Scientist: The binder covers a patch of strands and loops, edged by helices, on a putative thioesterase domain-containing protein from Nevskiaceae.

The target sequence is: MTPDAYTDYLHREIPLTAAMGVRVLRRLPGEVEIAAPLAPNLNVHGTAFAGSLATLGLICGWIALDTALRDAGLKAHLVAQKSECAFLAPATQELHASARLPADEWTHFATTLRHKGRARIGVVTEIRAGDTQAVTHTGTYAARL

The starting antibody Fv is: VH: QVQLQESGPGLVKPSETLSLTCTVSGFLVSKDILHWVRQAPGKGLEWLGVIYLLGMIYYNTPFTSRLTISVDTSKNQFSLKLSSVTAADTAVYYCARLGPFLRVHWGQGTLVTVSS VL: EIVLTQSPDFQSVTPKEKVTITCRASQSVQTFLHWYQQKPDQSPKLLIKHASILASGIPSRFSGSGSGTDFTLTINSLEAEDAATYYCQQRLSDPQTFGQGTKLEIK

This is the structural model for those sequences.
Amino acid sequence: MTPDAYTDYLHREIPLTAAMGVRVLRRLPGEVEIAAPLAPNLNVHGTAFAGSLATLGLICGWIALDTALRDAGLKAHLVAQKSECAFLAPATQELHASARLPADEWTHFATTLRHKGRARIGVVTEIRAGDTQAVTHTGTYAARL
Amino acid sequence: QVQLQESGPGLVKPSETLSLTCTVSGFLVSKDILHWVRQAPGKGLEWLGVIYLLGMIYYNTPFTSRLTISVDTSKNQFSLKLSSVTAADTAVYYCARLGPFLRVHWGQGTLVTVSS
Amino acid sequence: EIVLTQSPDFQSVTPKEKVTITCRASQSVQTFLHWYQQKPDQSPKLLIKHASILASGIPSRFSGSGSGTDFTLTINSLEAEDAATYYCQQRLSDPQTFGQGTKLEIK
């Protein structure tokens, strides 16, 4: 599935992502980058809305795991269990989120999922606006076969 | 600060194996996407191959039988071996990192000449 | 394999002029097209990522546009330091490929 096709899938299955203007920029083995424009994600102060930032971080980590599970041939129900944001600076430009899966933690997660039918993993997503690091998001995700 | 440095012999004889090492700092080879690219003198850029974060390796089609890309996590090194070289393999060889947010870091390149 | 064809191969340019370089892909690369600048005896330098996003530290006189198969790099007011060879690269599919290059020289 190409990044544009995945963007369409995402907008169809999670309509909020269409309202946010989420677009998949990279979808590689172990790495996902997504973007969202500032305009539909503004707060009352003219910077990025914290709810949009938290959602972008959570979705980016979810897409990274969904991609890796599909590549591994694992059909699993993937859900978020915990969402934690550190808001580091105001975001005043287009939002970019990047999630990178650590190979050792992924391998452990995939092995556990195959053997026990359930597993958990944490994913760190960075969010930038231009050269400004705006958010560090940590998501905890659970998968079941 | 992210840095990459290619090293290896500058002269390799035909039919032998070209072996290069990329020494890196400011990141871990086990946690990044790493490429090899070369450029024959006076010519354009030619992509050789990549190792992705989860260990998947892809080679450019003409090189699949001759090229090996590997990482050594204990030494934080990224390596290339190209077997059965000819004069056509004379080029500047670059290692490159594709970081988050499409940041790209290149080594300075190292010239390898294939000659008798 | 996705072939990228740049135009022109070579252009002699005058400072302060607007310069346009094109890259055509043999099949759609969506927006997964990047532009590099390479000066003699130097490593390539990323200018434009993802068709239109200016890379960090790159002057605003550079811009990129396009999607699918047709892409453009624009230098709005050429400076002498912009004399270099420019390459497009697609990263949609492996093997990744580069265009053949466009050399710009100052008149």

How should I picture the interface?

Colleague: H: and L: mark the binder's heavy and light chains, each numbered sequentially, and target residues have no prefix. CDR-H2 covers the loop around Pro29, CDR-H3 lies across the strands bearing Arg26 and Arg100, and the light chain meets Leu25 and the target's N-terminus. All structures and binding effects here come from prediction, not laboratory measurement. Each trial edits the best design so far, called the parent.

Scientist: After H:proline 100 to glycine, how well does the binder bind?

Colleague: Probably far less well. In the parent, this CDR-H3 proline rests against Arg100, whereas the variant has no reliable predicted pose. Glycine removes the ring and frees the backbone, so I suspect both packing and loop shape suffer.

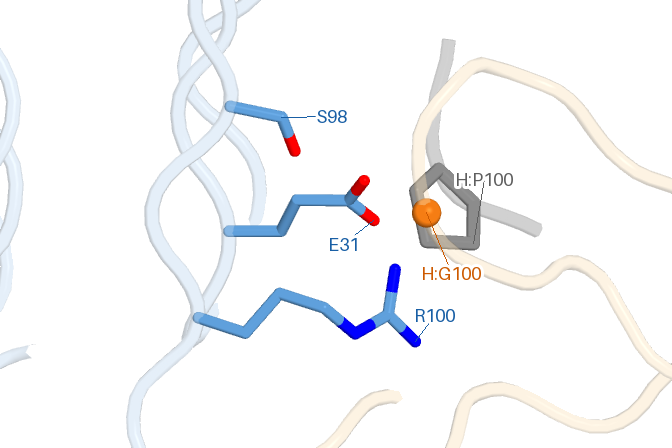
H:proline 100 to glycine, with the old side chain in gray, the new residue in orange, and target Glu31, Ser98 and Arg100 in blue. Only one of the repeated predictions is pictured each time, with dashes for its possible hydrogen bonds; the description keeps to bonds found in a majority of the models.

Scientist: How does binding shift, if at all, with L:isoleucine 53 to serine?

Colleague: It shifts downward in the prediction. This CDR-L2 isoleucine only grazes His96, yet with serine the binder cannot be placed confidently. So light a contact hardly explains the loss.

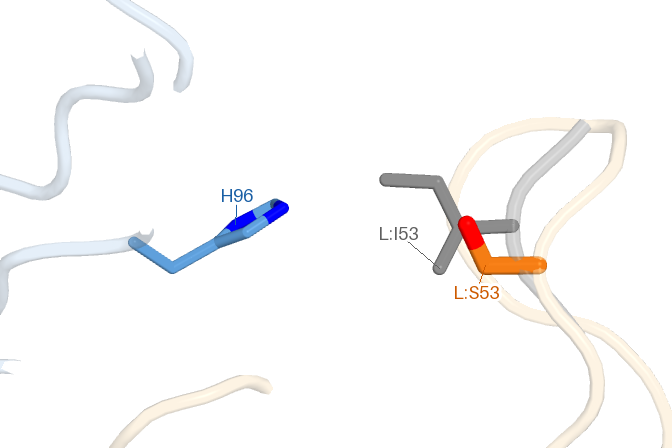
L:isoleucine 53 to serine, shown with target His96.

Scientist: Describe the change in predicted affinity from L:histidine 50 to methionine.

Colleague: Predicted affinity holds about steady, so the parent stays. The CDR-L2 histidine lies against Leu25 and hydrogen-bonds to its backbone, while methionine merely brushes it. That bond seems dispensable in this parent.

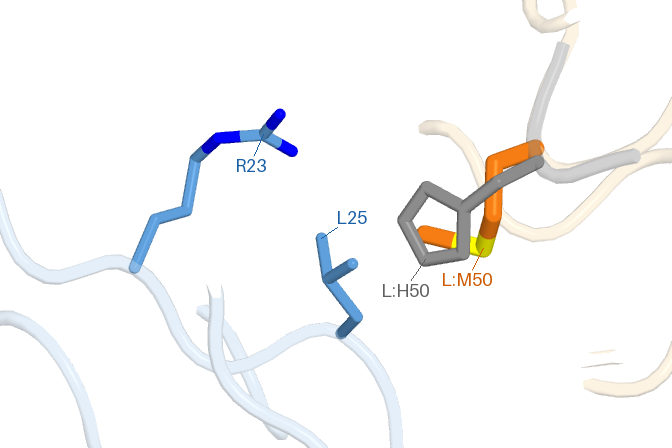
L:histidine 50 to methionine, shown with target Arg23 and Leu25.

Scientist: Is binding increased, decreased or unchanged by L:isoleucine 53 to glutamine?

Colleague: Greatly decreased, by prediction. The faint touch on His96 gives way to an uncertain pose. Since serine and glutamine are both polar, isoleucine's branched hydrophobic shape may support the surrounding loops, though the contacts don't establish that.

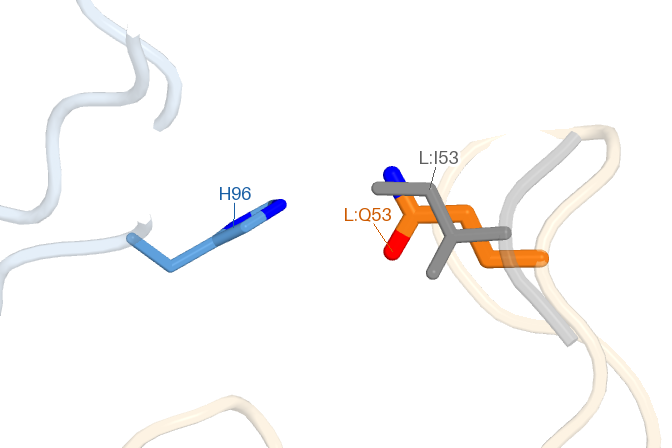
L:isoleucine 53 to glutamine, shown with target His96.

Scientist: Could H:proline 100 to tyrosine alter the binder's grip?

Colleague: Yes, the modelled grip loosens sharply. No dependable arrangement replaces proline's packing against Arg100. With both a tiny and a bulky substitute faring badly, proline's compact, constrained ring is probably what suits this spot.

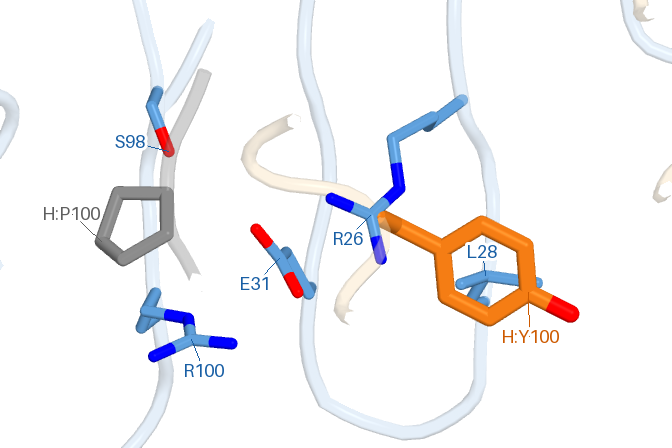
H:proline 100 to tyrosine, laid onto the parent's pose, with target Arg26, Leu28, Glu31, Ser98 and Arg100.

Scientist: How well does it bind after H:lysine 31 to aspartate?

Colleague: Probably less well than the parent. The CDR-H1 lysine skims Arg100, and aspartate skims Arg100, Pro102 and Ala103 without forming a salt bridge. Meanwhile H:Leu98 loses its packing against Arg26, which may contribute. Simply putting an acid near an arginine does not guarantee pairing.

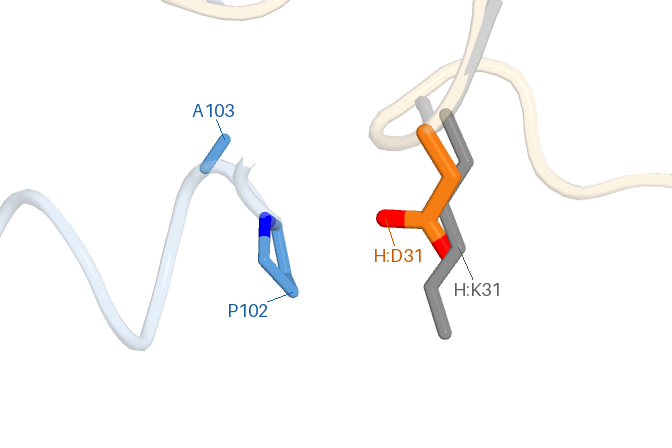
H:lysine 31 to aspartate, shown with target Pro102 and Ala103.

Scientist: Can you tell me whether binding shifts with H:leucine 102 to tyrosine?

Colleague: It doesn't shift appreciably in the prediction. Either side chain lies against Arg26, so this CDR-H3 position appears to accept aliphatic or aromatic bulk. H:Gly99 gains a backbone hydrogen bond to Arg100 without evident benefit, and the parent keeps leucine.

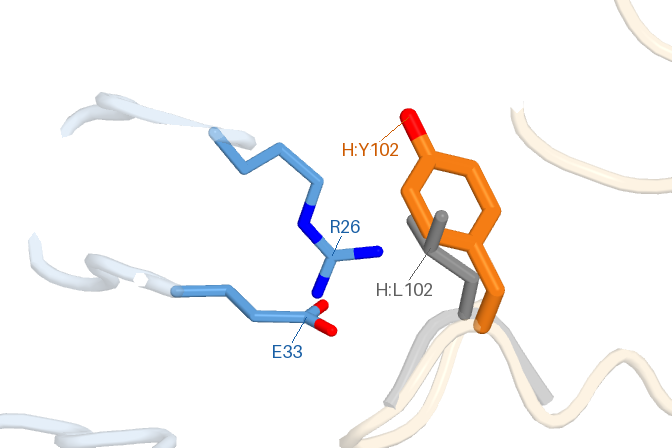
H:leucine 102 to tyrosine, shown with target Arg26 and Glu33.

Scientist: What happens to predicted affinity with H:isoleucine 33 to glycine?

Colleague: Predicted affinity falls steeply. This CDR-H1 isoleucine makes only glancing contact with Leu28, Glu31 and Arg100, but the glycine variant finds no convincing pose. Perhaps the side chain braces the neighbouring binding loops, a role its target contacts would not reveal.

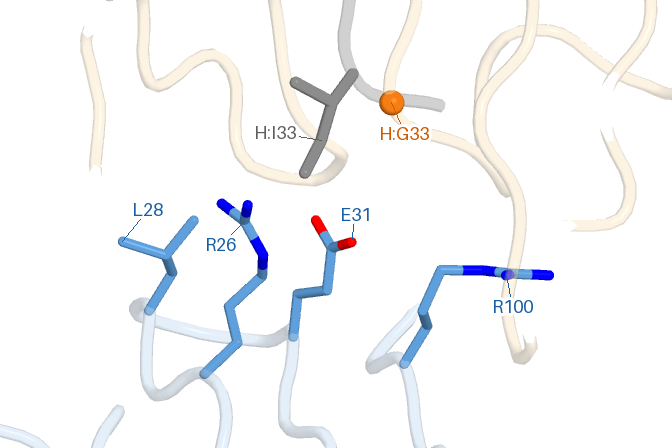
H:isoleucine 33 to glycine, shown with target Arg26, Leu28, Glu31 and Arg100.

Scientist: How would you classify the effect of L:arginine 91 to aspartate?

Colleague: Predicted binding is increased, and this becomes the parent. The CDR-L3 arginine has no consistent target contact, whereas aspartate forms a salt bridge with Arg26. Replacing a like charge with an opposite one plausibly explains the gain.

The surroundings adjust too. L:Phe32 and L:His50 now pack against Arg26, and H:Gly99 gains a backbone hydrogen bond to Arg100. Packing is lost between H:Leu98 and Arg26, and between L:His50 and Leu25.

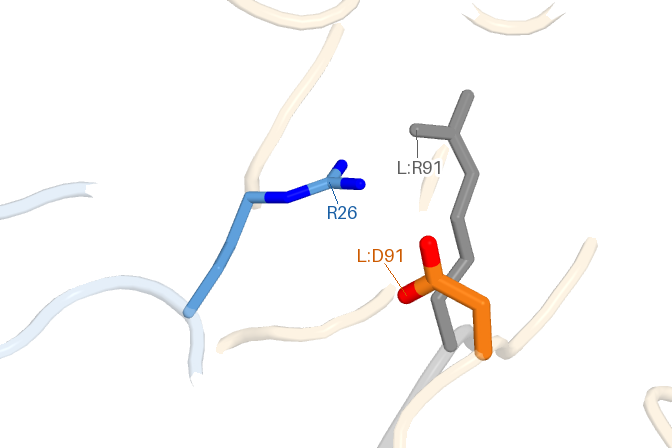
L:arginine 91 to aspartate, shown with target Arg26.

Scientist: Could H:tyrosine 52 to asparagine change its hold on the target?

Colleague: Yes, the predicted hold weakens greatly. The CDR-H2 tyrosine sits against Leu28 and Pro29, and with asparagine the binder's placement is uncertain. A short polar amide presumably cannot cover those nonpolar side chains as the ring does.

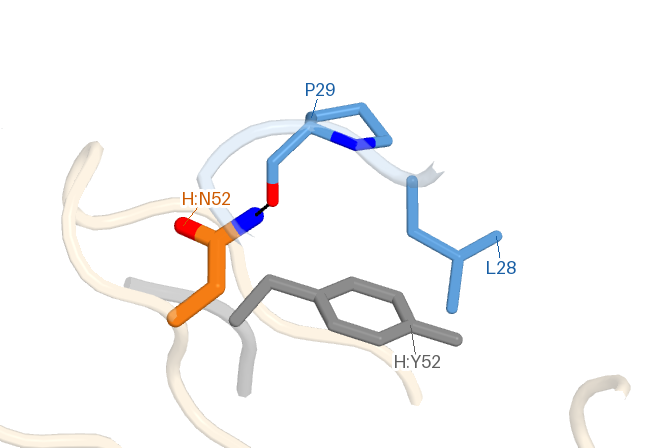
H:tyrosine 52 to asparagine, shown with target Leu28 and Pro29.

Scientist: After H:leucine 54 to alanine, how well does it bind?

Colleague: Probably much less well. This CDR-H2 leucine nestles among Pro29, Gly30, Leu101, Ala103 and Trp106, while the alanine variant yields no trustworthy pose. A lone methyl group is likely too small to span that hydrophobic patch.

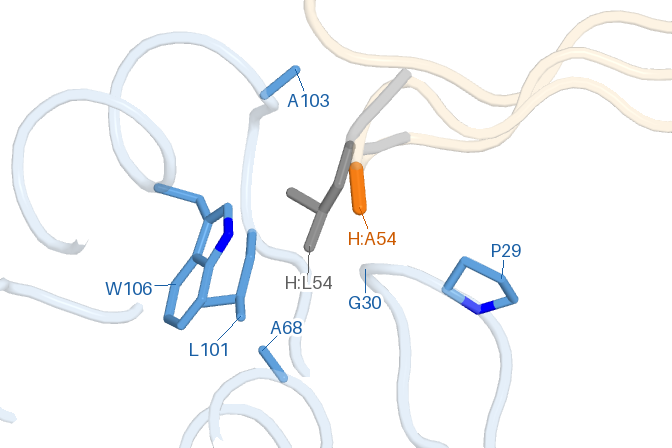
H:leucine 54 to alanine, shown with target Pro29, Gly30, Ala68, Leu101, Ala103 and Trp106.

Scientist: Which way, if either, does binding move with H:tyrosine 52 to methionine?

Colleague: It moves far downward in the prediction. Tyrosine's packing on Leu28 and Pro29 again gives way to an unresolved pose. Methionine is hydrophobic, so that property alone seems insufficient, and the flat, rigid ring may be what counts.

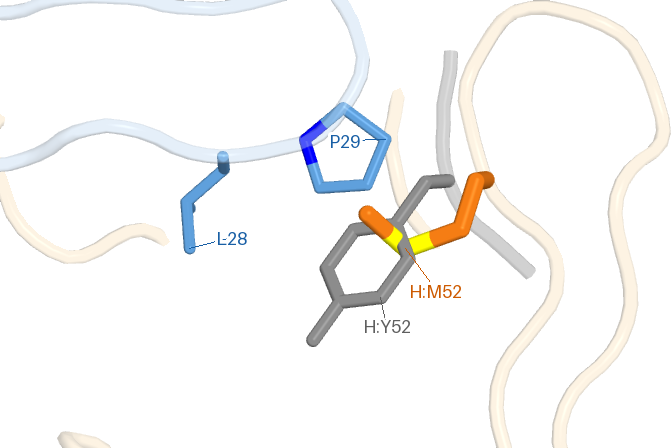
H:tyrosine 52 to methionine, laid onto the parent's pose, with target Leu28 and Pro29.

Scientist: Describe what L:glutamine 30 to glutamate does to predicted affinity.

Colleague: Predicted affinity rises, and the edit is carried forward. In the parent, this CDR-L1 glutamine only leans on Asp4. Glutamate keeps that contact and hydrogen-bonds to Thr2 and the Asp4 backbone, as glutamine does in the starting design. A carboxylate is a good acceptor at the beginning of a helix, which may outweigh repulsion from the nearby Asp4 side chain.

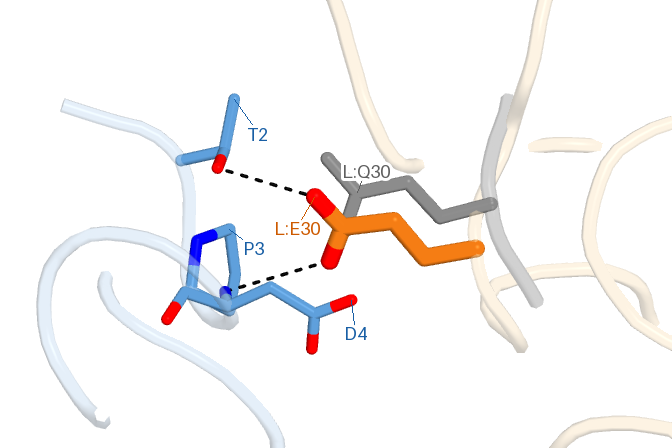
L:glutamine 30 to glutamate, shown with target Thr2, Pro3 and Asp4.

Scientist: Does H:methionine 56 to glutamine leave binding increased, decreased or unchanged?

Colleague: Increased, as computed, making this the new parent. Both residues pack against Pro29 from CDR-H2, so the contacts don't explain the gain. Possibly a polar tip suits a partly exposed position.

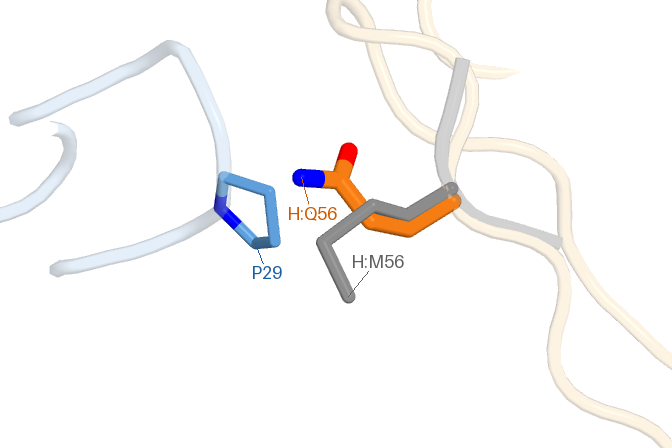
H:methionine 56 to glutamine, shown with target Pro29.

Scientist: Could H:leucine 54 to asparagine affect the grip?

Colleague: Yes, the predicted grip loosens greatly, so leucine stays. Asparagine still meets Pro29 but gives up Gly30, Leu101, Ala103 and Trp106, and neighbouring H:Leu53 loses its packing on Glu31. Taken with alanine, this suggests the patch needs both reach and nonpolar character.

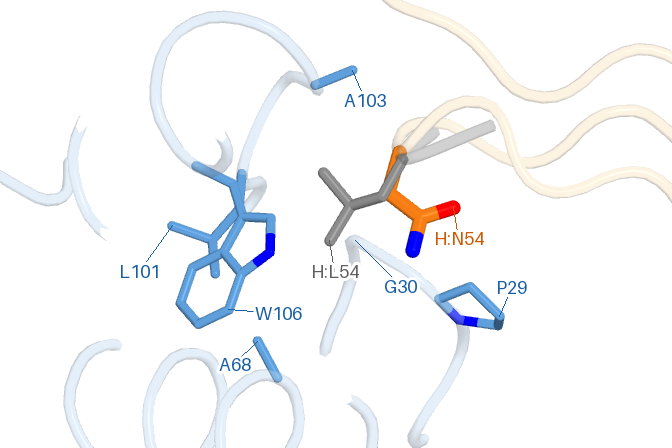
H:leucine 54 to asparagine, shown with target Pro29, Gly30, Ala68, Leu101, Ala103 and Trp106.

Scientist: How well does it bind after L:phenylalanine 32 to serine?

Colleague: Probably far better, and the edit is kept. The CDR-L1 phenylalanine presses against Pro3, Leu25 and Arg26, whereas serine just grazes Pro3 and Leu25. However, L:His50 now packs against Glu33 and hydrogen-bonds to it. Removing the ring may let the light chain settle into a better fit, even though this position itself touches less.

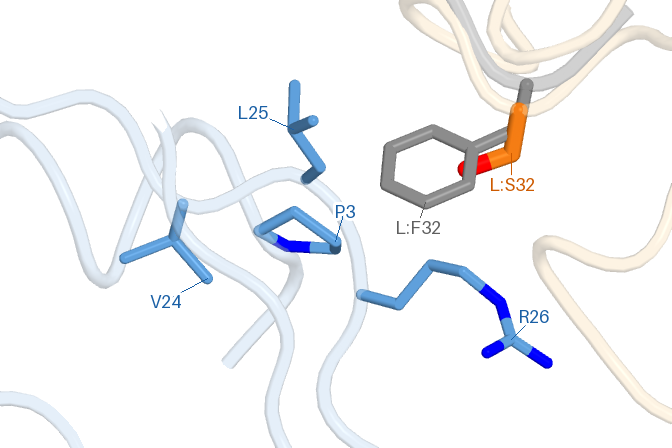
L:phenylalanine 32 to serine, shown with target Pro3, Val24, Leu25 and Arg26.

Scientist: Which design comes out best overall?

Colleague: The one combining L:arginine 91 to aspartate, L:glutamine 30 to glutamate, H:methionine 56 to glutamine and L:phenylalanine 32 to serine. It is predicted to bind far better than the starting design, with a confidently modelled interface.

Its sequence is: VH: QVQLQESGPGLVKPSETLSLTCTVSGFLVSKDILHWVRQAPGKGLEWLGVIYLLGQIYYNTPFTSRLTISVDTSKNQFSLKLSSVTAADTAVYYCARLGPFLRVHWGQGTLVTVSS VL: EIVLTQSPDFQSVTPKEKVTITCRASQSVETSLHWYQQKPDQSPKLLIKHASILASGIPSRFSGSGSGTDFTLTINSLEAEDAATYYCQQDLSDPQTFGQGTKLEIK

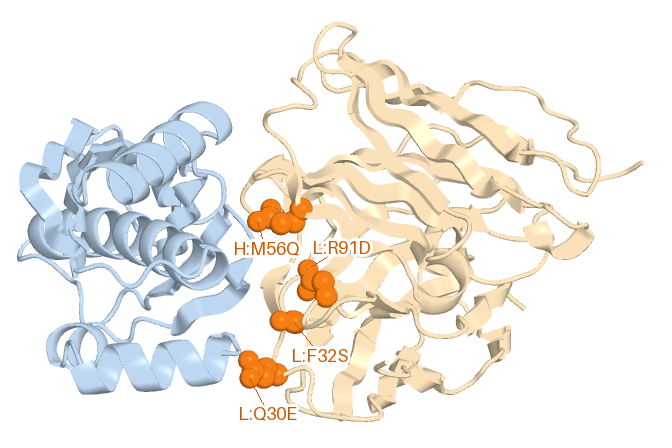
The whole final complex, with the target pale blue, the binder pale orange and side chains that differ from the start as orange spheres.

Scientist: So what does this target want from a binder?

Colleague: On the heavy chain, the predictions favor well-shaped nonpolar packing: the ring of H:Tyr52 on Leu28 and Pro29, H:Leu54 in the patch by Trp106, and H:Pro100 against Arg100. That arginine also forms a salt bridge with H:Asp32, and H:Phe101 spreads across the strands, though no trial tests those binder residues. Glutamine is preferred to methionine at H:56, and either leucine or tyrosine serves at H:102.

On the light chain, they favor acids with specific partners, namely L:Asp91 for Arg26 and L:Glu30 for Thr2 and the Asp4 backbone. They also favor a small serine at L:32, alongside which L:His50 reaches Glu33.

They argue against shrinking H:Leu54 or making it polar, removing the rings of H:Tyr52 or H:Pro100, and placing an unpaired aspartate at H:31. They also favor keeping the hydrophobic bulk of H:Ile33 and L:Ile53, however lightly those residues touch the target.